Client: The target is the copper amine oxidase-like N-terminal domain-containing protein from Caldisericota.

Target sequence: MPVNFIPKTKIVLQVGNSVALVNDKTVKLDASPKIVKDRTLVPLRFIAEAFGADVQWNSVFKLVIIKLQDKEIILQIGTSYASVGDKKYILDTAPIIDKGYTMVPIRFIAEALNSSVEWDSTTKTVTIVYPK

Starting minibinder: MKSFSKSYYYIFEMVAKLFEEYRDDEEVWLKLAKIAKEIIENGGKPTEELMKKLKKAMKLIESR

Modelled complex:
Amino acid sequence: MPVNFIPKTKIVLQVGNSVALVNDKTVKLDASPKIVKDRTLVPLRFIAEAFGADVQWNSVFKLVIIKLQDKEIILQIGTSYASVGDKKYILDTAPIIDKGYTMVPIRFIAEALNSSVEWDSTTKTVTIVYPK
Amino acid sequence: MKSFSKSYYYIFEMVAKLFEEYRDDEEVWLKLAKIAKEIIENGGKPTEELMKKLKKAMKLIESR
């Protein structure tokens, strides 16, 4: 069995839409997905917490600390460096704050949170399934 | 202002300045990120163990 016995969580987001689906149930977002410099950015805390992660924010350091299962992730607003499971990681673009919420590129979600991510450029829809 | 809160302020300020000074150094960033995480998890309290780790990070900075 390649993954632990964690029930799958499916999230569907759409650029510019404040309504998301979590396991087919509607949930309101405070920060919608958006495209910035040809990158699709998504709200990190919403997604990580939907997967059962603990998410901490510190405004002095501008750090986001995520604990999901046994993995620890550290991000910093405005810096492309990250720590993912104690390994170096470089994001496609530095995390930003939008409406008070940390936004990250969808590639980071797939790679750091062990998720499957599908992008539909026609509908501008992101489908995320955790675990992969 | 309590003396303990003033102590915590200096530690937060020092590490924040190091992040800015070394923002282009990934190796230093990683060490600082781990230290910052421990500061956050300890409620900002300066333990001897935390200060020892900060001192090690400062030596890495000096050696590069």
């Amino acid at each position: 069995m390649p993954v632990n016995f964690i029930p799958k969580t499916k999230i569907v987001l759409q650029v510019g839409n404040s309504v998301a689906l979590v396991n087919d149930k509607t949930v309101k977002l405070d920060a919608s997905p958006k495209i910035v410099k040809d990158r699709t950015l998504v709200p990190l805390r919403f997604i990580a917490e939907a997967f059962g992660a603990d998410v901490q924010w510190n405004s002095v350091f501008k750090l986001v600390i995520i604990k999901l299962q046994d993995k620890e992730i550290i991000l910093q607003i405005g810096t492309s460096y990250a720590s993912v499971g104690d390994k170096k990681y470089i994001l496609d673009t530095a995390p930003i704050i939008d409406k008070g919420y940390t936004m990250v590129p969808i590639r980071f979600i797939a790679e750091a949170l062990n998720s499957s991510v599908e992008w539909d450029s026609t509908t501008k829809t992101v489908t995320i399934v955790y675990p992969k | 202002m309590k003396s303990f809160s003033k102590s915590y302020y200096y530690i937060f300020e020092m590490v924040a300045k190091l992040f800015e000074e070394y923002r282009d150094d990934e190796e230093v960033w990683l060490k600082l990120a781990k230290i910052a995480k421990e500061i956050i998890e300890n409620g900002g309290k300066p333990t001897e163990e935390l200060m020892k780790k900060l001192k090690k990070a400062m030596k890495l900075i000096e050696s590069r």

Consultant: All structures and effects on binding described here are computed predictions, not laboratory measurements.

Client: Would you expect Trp29Asn/Ala33Leu to loosen this binder's hold on the target?

Consultant: Yes, the predicted hold is far looser. Trp29, in the binder's second helix, lies against the target's Ile74, Gln76, Tyr81 and Ala82 and hydrogen-bonds to Gln76. Asparagine keeps only Tyr81. Leu33 adds target Ala82 to alanine's contact with Ile74, but apparently cannot make up for the missing ring.

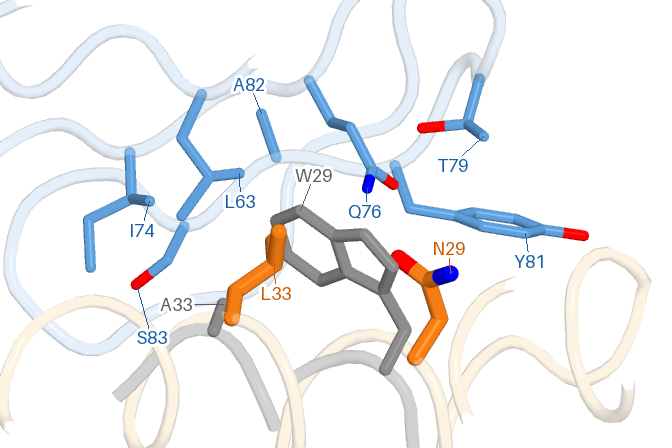
Trp29Asn/Ala33Leu near target Ile74, Gln76, Tyr81 and Ala82, with old side chains gray, new ones orange and target residues blue. Throughout, dashed lines are the polar contacts of just the one model drawn; the text follows the consensus of the predictions, so the two can differ.

Client: Would one expect Phe12Leu/Trp29Phe to bind less well than the starting design?

Consultant: Yes, much weaker binding is predicted. Phe29 retains the target's Tyr81 and Ala82 but loses Ile74 and Gln76, lacking tryptophan's reach and hydrogen-bond donor. In the first helix, Leu12 keeps target Phe61 and gives up Val60. Both mutants so far replace Trp29, making it the likelier cause.

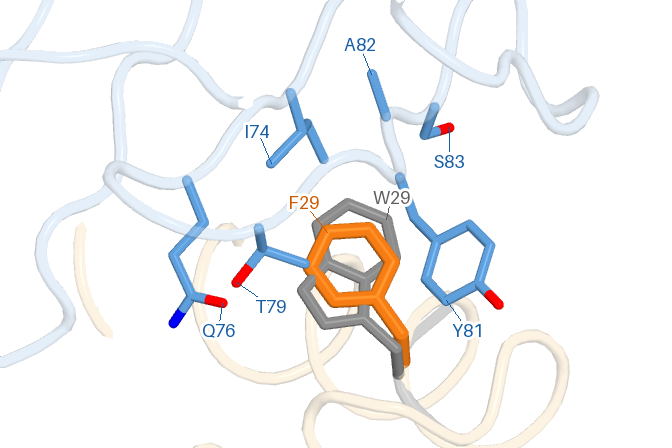
Trp29Phe beside target Ile74, Gln76, Tyr81 and Ala82.

Client: Summarise the binding consequence of Ile39Glu/Glu41Ile.

Consultant: Greatly reduced binding is predicted. In the second helix, Ile39 rests on the target's Phe61, a contact the charged glutamate abandons. Ile41 forfeits Glu41's salt bridge to target Lys67 and only grazes Gln56 and Glu72. Either loss could be responsible.

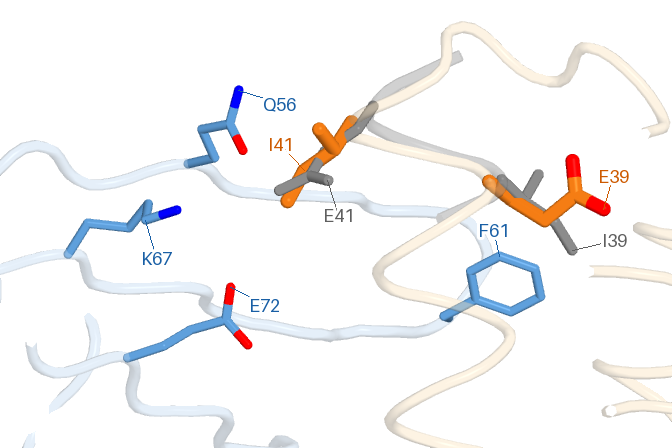
Ile39Glu/Glu41Ile with target Gln56, Phe61, Lys67 and Glu72.

Client: Would you expect Arg23Pro/Ala33Val to loosen the hold?

Consultant: No, the modelled hold is about the same. Binder loop position 23 only brushes the target's Tyr81 with either residue, and Val33 meets target Ile74 as alanine does. There seems to be room for a small branched side chain. The starting design remains the best design so far.

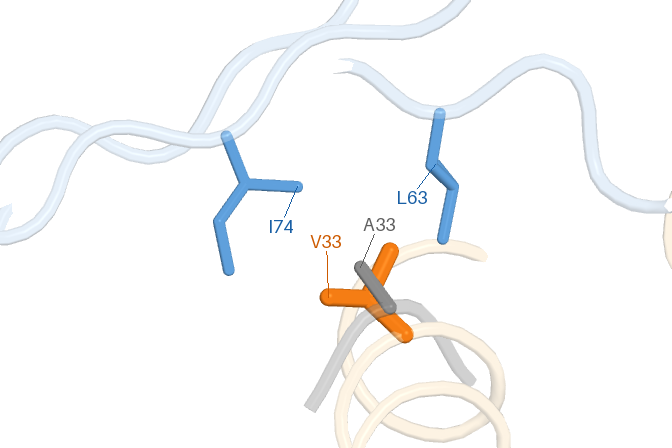
Ala33Val next to target Leu63 and Ile74.

Client: Should we expect poorer binding from Lys37Tyr/Ile39Tyr?

Consultant: Yes, weaker binding is predicted. Binder Lys37 stretches over the target's Ile65 and Ile74 and forms a salt bridge with Glu72. Tyrosine keeps those neighbours, adds Lys67 and hydrogen-bonds to Glu72, while Tyr39 stays on Phe61. However, binder Trp29 and Ala33 both lose target Ile74, so the added bulk may disturb the helix's seating.

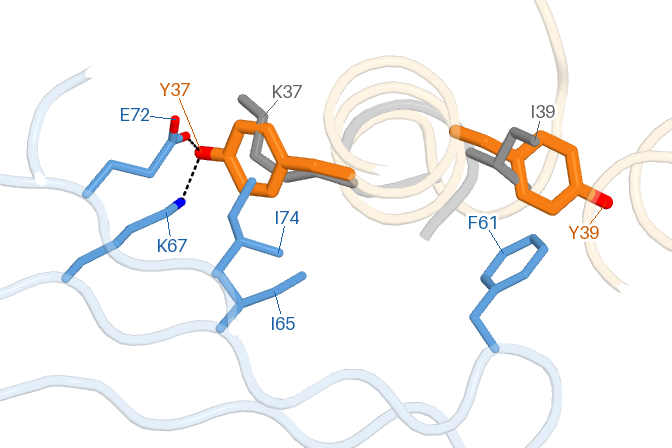
Lys37Tyr/Ile39Tyr among target Phe61, Ile65, Lys67, Glu72 and Ile74.

Client: Sum up what Glu26Gln/Lys37Ser does to binding.

Consultant: Predicted binding is essentially unaltered. Gln26, early in the second helix, keeps glutamate's contacts with the target's Tyr81, Lys88 and Ile90 and adds a hydrogen bond to the Tyr89 backbone. Ser37 trades lysine's packing and salt bridge for a hydrogen bond to target Glu72. Neither charge looks essential, though a gain could be masking a loss.

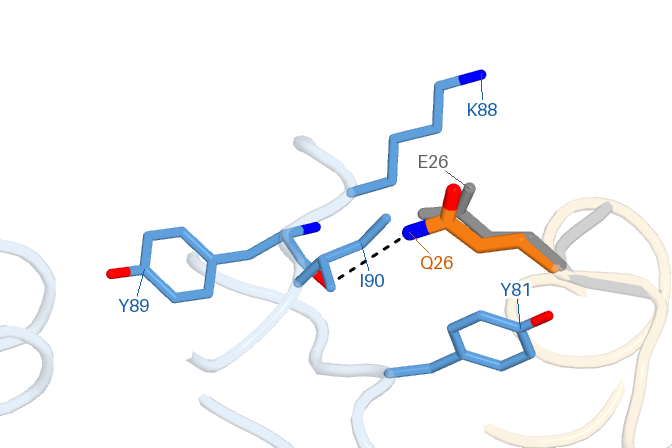
Glu26Gln with target Tyr81, Lys88, Tyr89 and Ile90.

Client: Would you expect Ala33Ser/Lys34Val to weaken the grip?

Consultant: No, the predicted grip hardly changes. Ser33 is small enough to sit against the target's Ile74 like alanine. One position along the helix, Val34 drops Lys34's salt bridge to target Asp86 and finds no lasting partner. That bridge may be worth little, as is common for charge pairs exposed to water.

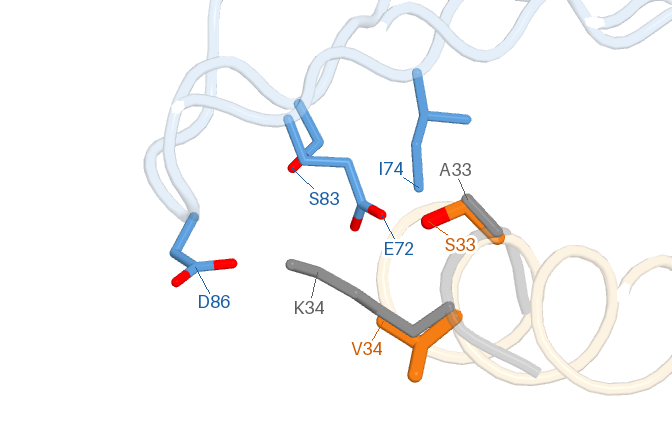
Ala33Ser/Lys34Val near target Ile74 and Asp86.

Client: Would one expect Ala16Ile/Lys34Phe to bind less well than the best design so far?

Consultant: No, comparable binding is expected. In the first helix, Ile16 settles against the target's Val60 and Phe61, which alanine only skims. Phe34 exchanges the salt bridge for packing against target Ile74 and Asp86. Binder Phe19 meanwhile loses target Leu63, and the extra hydrophobic contact brings no net gain.

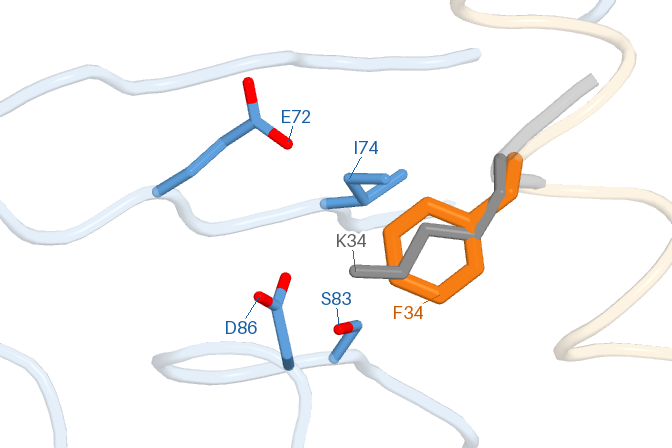
Lys34Phe beside target Ile74 and Asp86.

Client: Summarise the effect of Lys34Glu/Lys37Glu on binding.

Consultant: Binding is predicted to stay much the same. The salt bridges to the target's Asp86 and Glu72 both disappear. Glu34 has no stable partner, while Glu37 still covers target Ile65 and Ile74 despite the like charge of Glu72 nearby. Tolerance of both reversals suggests these lysines are not what holds the complex together.

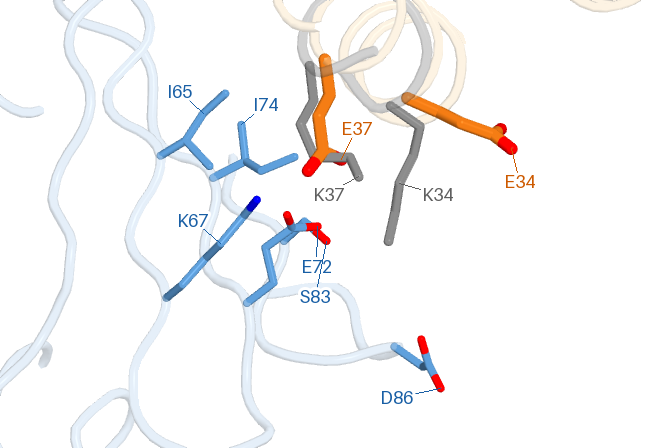
Lys34Glu/Lys37Glu with target Ile65, Glu72, Ile74 and Asp86.

Client: Would you expect Ala16Phe/Lys37Phe to loosen the hold?

Consultant: Yes, the modelled hold loosens greatly. Phe16 makes only glancing contact with the target's Val60 and Phe61, like alanine. Phe37 keeps target Ile65, Glu72 and Ile74 but loses the salt bridge, which serine and glutamate manage without. The contacts don't explain so large a drop, although both mutants with a ring at 37 fare badly.

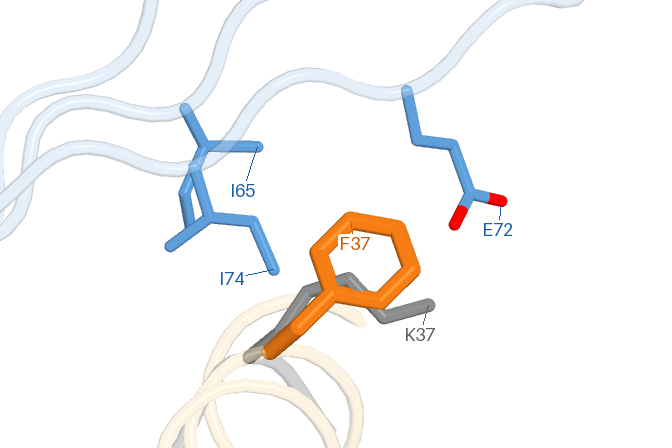
Lys37Phe against target Ile65, Glu72 and Ile74.

Client: Is weaker binding predicted with Glu26Asp/Lys34Gln?

Consultant: No, similar binding is expected. The shorter Asp26 loses the target's Ile90 but keeps Tyr81 and forms a salt bridge with Lys88. Gln34 gives up the bridge to target Asp86, brushing it and Ile74 only lightly. Both positions appear accommodating.

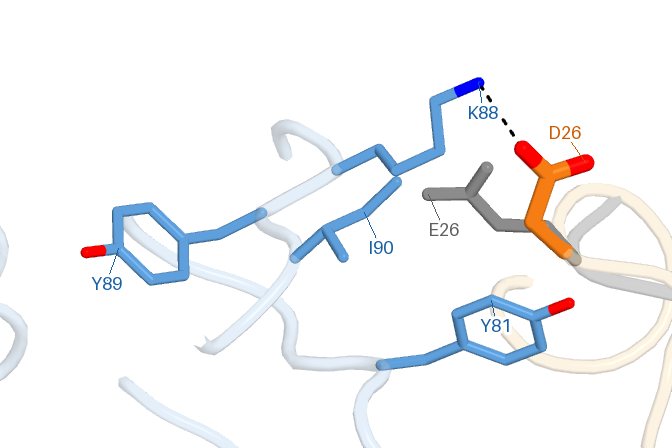
Glu26Asp near target Tyr81, Lys88 and Ile90.

Client: Sum up the binding consequence of Phe19Leu/Leu30Ile.

Consultant: Little change is predicted. Phe19, in the first helix, spans the target's Phe61, Leu63 and Gln76, whereas leucine reaches only Phe61. In the second helix, Ile30 keeps leucine's contact with target Ser83 and adds Lys88. Binder Arg23 also gains a hydrogen bond to the target's Gly78 backbone, so gains may offset losses.

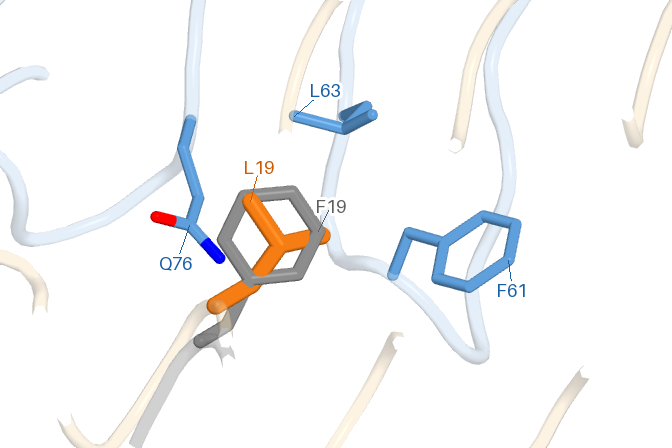
Phe19Leu with target Phe61, Leu63 and Gln76.

Client: Would you expect Phe12Ser/Leu30Phe to loosen the hold?

Consultant: No, it is predicted to tighten it. Where Leu30 meets just the target's Ser83, Phe30 spreads across Ser83, Asp86, Lys87 and Lys88. A flat ring can rest on backbone and on the carbon stems of charged residues. Ser12 loses target Val60 but keeps Phe61. Phe30 is the plausible source of the gain, though it isn't tested alone. Both edits carry forward into the new best design so far.

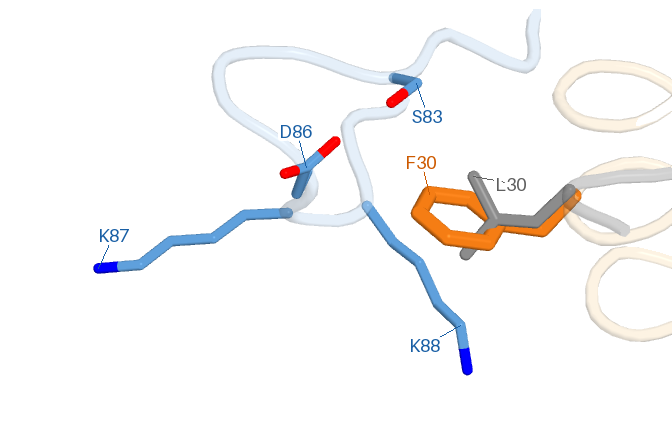
Leu30Phe beside target Ser83, Asp86, Lys87 and Lys88.

Client: Would one expect adding Ser5Gly/Glu62Lys to weaken binding?

Consultant: No, comparable binding is predicted. Binder position 5 is in a loop and 62 is in the third helix. Neither engages the target consistently before or after, which probably explains the indifference. These edits are not kept.

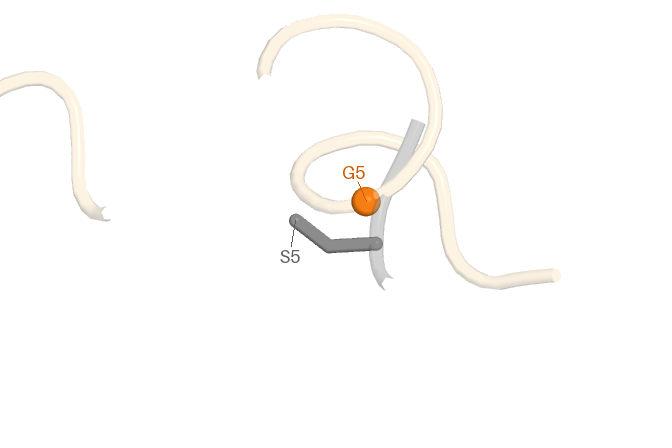
Ser5Gly, with no target residue close enough to be drawn.

Client: Summarise what Ala33Trp/Ala36Met does to binding.

Consultant: Sharply reduced binding is predicted. Ala33 now only skims the target's Leu63 and Ile74. Tryptophan presses on both, reaches Leu75 and Ala82, and hydrogen-bonds to Ser83, while Met36 adds Leu63 to alanine's contact with Phe61. But binder Trp29 loses target Gln76, and binder Asp24 loses its backbone hydrogen bond to Tyr81. The bulkier pair seems to displace more valuable interactions.

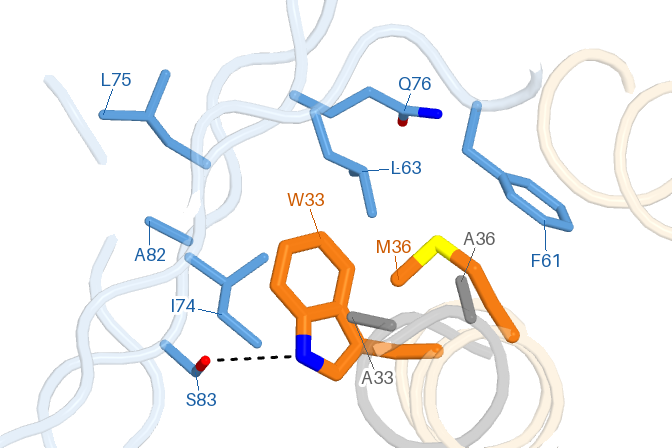
Ala33Trp/Ala36Met among target Phe61, Leu63, Ile74, Gln76 and Ser83.

Client: Would you expect Phe19Thr/Asp24Leu to slacken the grip?

Consultant: Yes, the predicted grip is looser. Thr19 hydrogen-bonds to the target's Gln76 but uncovers Phe61 and Leu63. In the binder's loop, Leu24 preserves the backbone hydrogen bond to target Tyr81. Since leucine at 19 keeps Phe61 and is tolerated, losing that hydrophobic contact is a reasonable suspect, though position 24 could contribute.

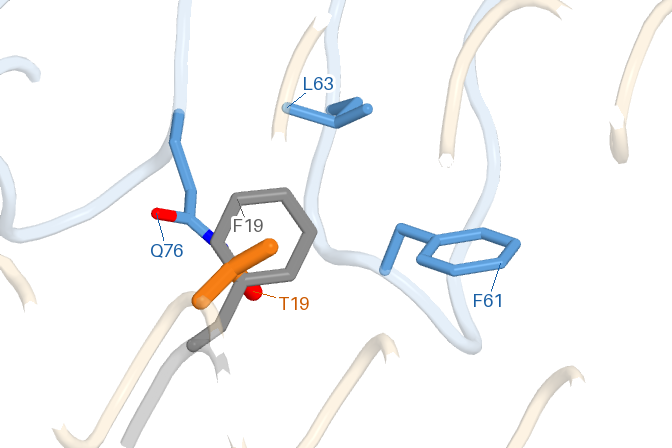
Phe19Thr with target Phe61, Leu63 and Gln76.

Client: Would one expect Asp25Glu/Trp29Asn to bind less well than the best design so far?

Consultant: Yes, far weaker binding is predicted. Glu25, in the loop, loses only a faint contact with the target's Tyr81. Asn29 keeps Tyr81 and even the Gln76 hydrogen bond, but loses tryptophan's packing against Gln76, Thr79 and Ala82. Binder Phe30 also slips off target Asp86 and Lys87. The hydrogen bond apparently cannot substitute for the broad ring.

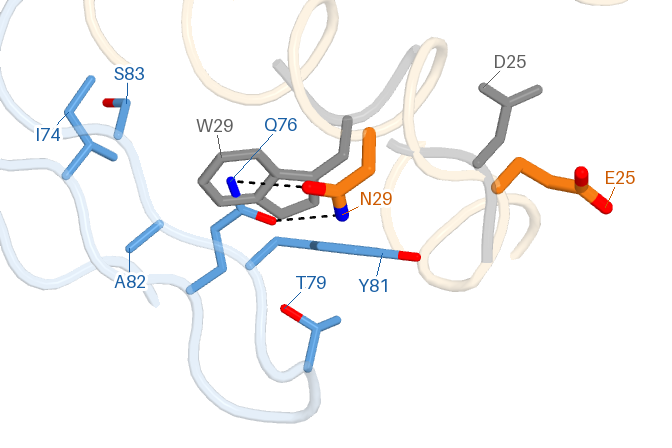
Asp25Glu/Trp29Asn near target Gln76, Thr79, Tyr81 and Ala82.

Client: Summarise the binding consequence of Val28Ile/Ile39Phe.

Consultant: Enhanced binding is predicted, and both edits are kept. Position 28, in the second helix, makes no lasting target contact with either residue. Phe39 meets the target's Phe61 as isoleucine does, while binder Ser12 loses it. Ring-to-ring packing may fit better, but the contacts don't settle the cause, and tyrosine here belongs to a mutant predicted to be weaker.

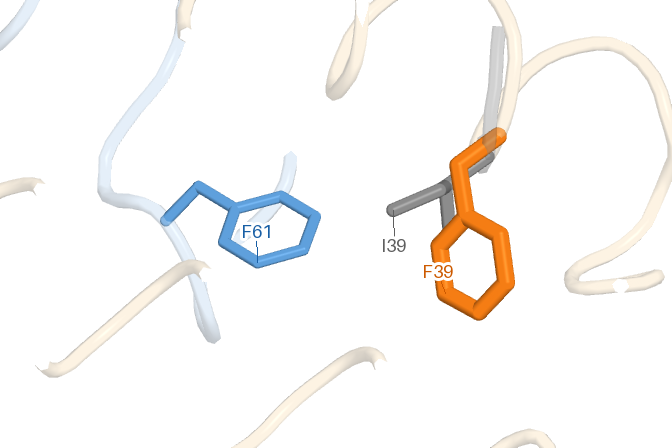
Ile39Phe next to target Phe61.

Client: Which design is best overall?

Consultant: The one carrying Phe12Ser/Val28Ile/Leu30Phe/Ile39Phe. It is predicted to bind better than the start, and its interface is modelled with confidence.

Final sequence: MKSFSKSYYYISEMVAKLFEEYRDDEEIWFKLAKIAKEFIENGGKPTEELMKKLKKAMKLIESR

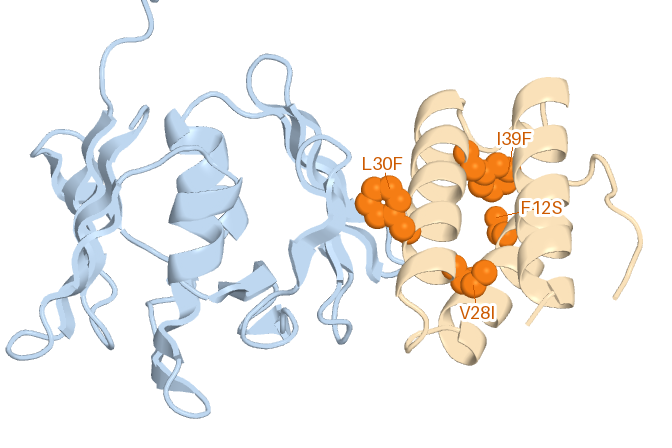
The whole final complex, with the target pale blue, the binder pale orange and side chains that differ from the start as orange spheres.

Client: What does this target want from a binder?

Consultant: The predictions favor a helix laid across the target's strands, with tryptophan at binder position 29 covering target Gln76, Thr79, Tyr81 and Ala82. Every mutant replacing it fares far worse. Beside it, they favor phenylalanine at 30, over target Ser83 and Asp86 to Lys88.

They also favor a hydrophobic collar around the target's Phe61, formed by binder Val15, Ala16, Phe19, Ala36, Phe39 and Ile40. Binder position 33, facing target Ile74, does best kept small: alanine, serine or valine. Positions 26 and 34 tolerate varied side chains, and 37 accepts lysine, serine or glutamate. Keeping Glu41 opposite target Lys67 is prudent.

The predictions argue against bulk at 33 and 36 together, rings at 37, threonine at 19 and glutamate at 39, though each warning rests on paired edits. Above all, they disfavor extra contacts gained at the expense of Trp29's fit.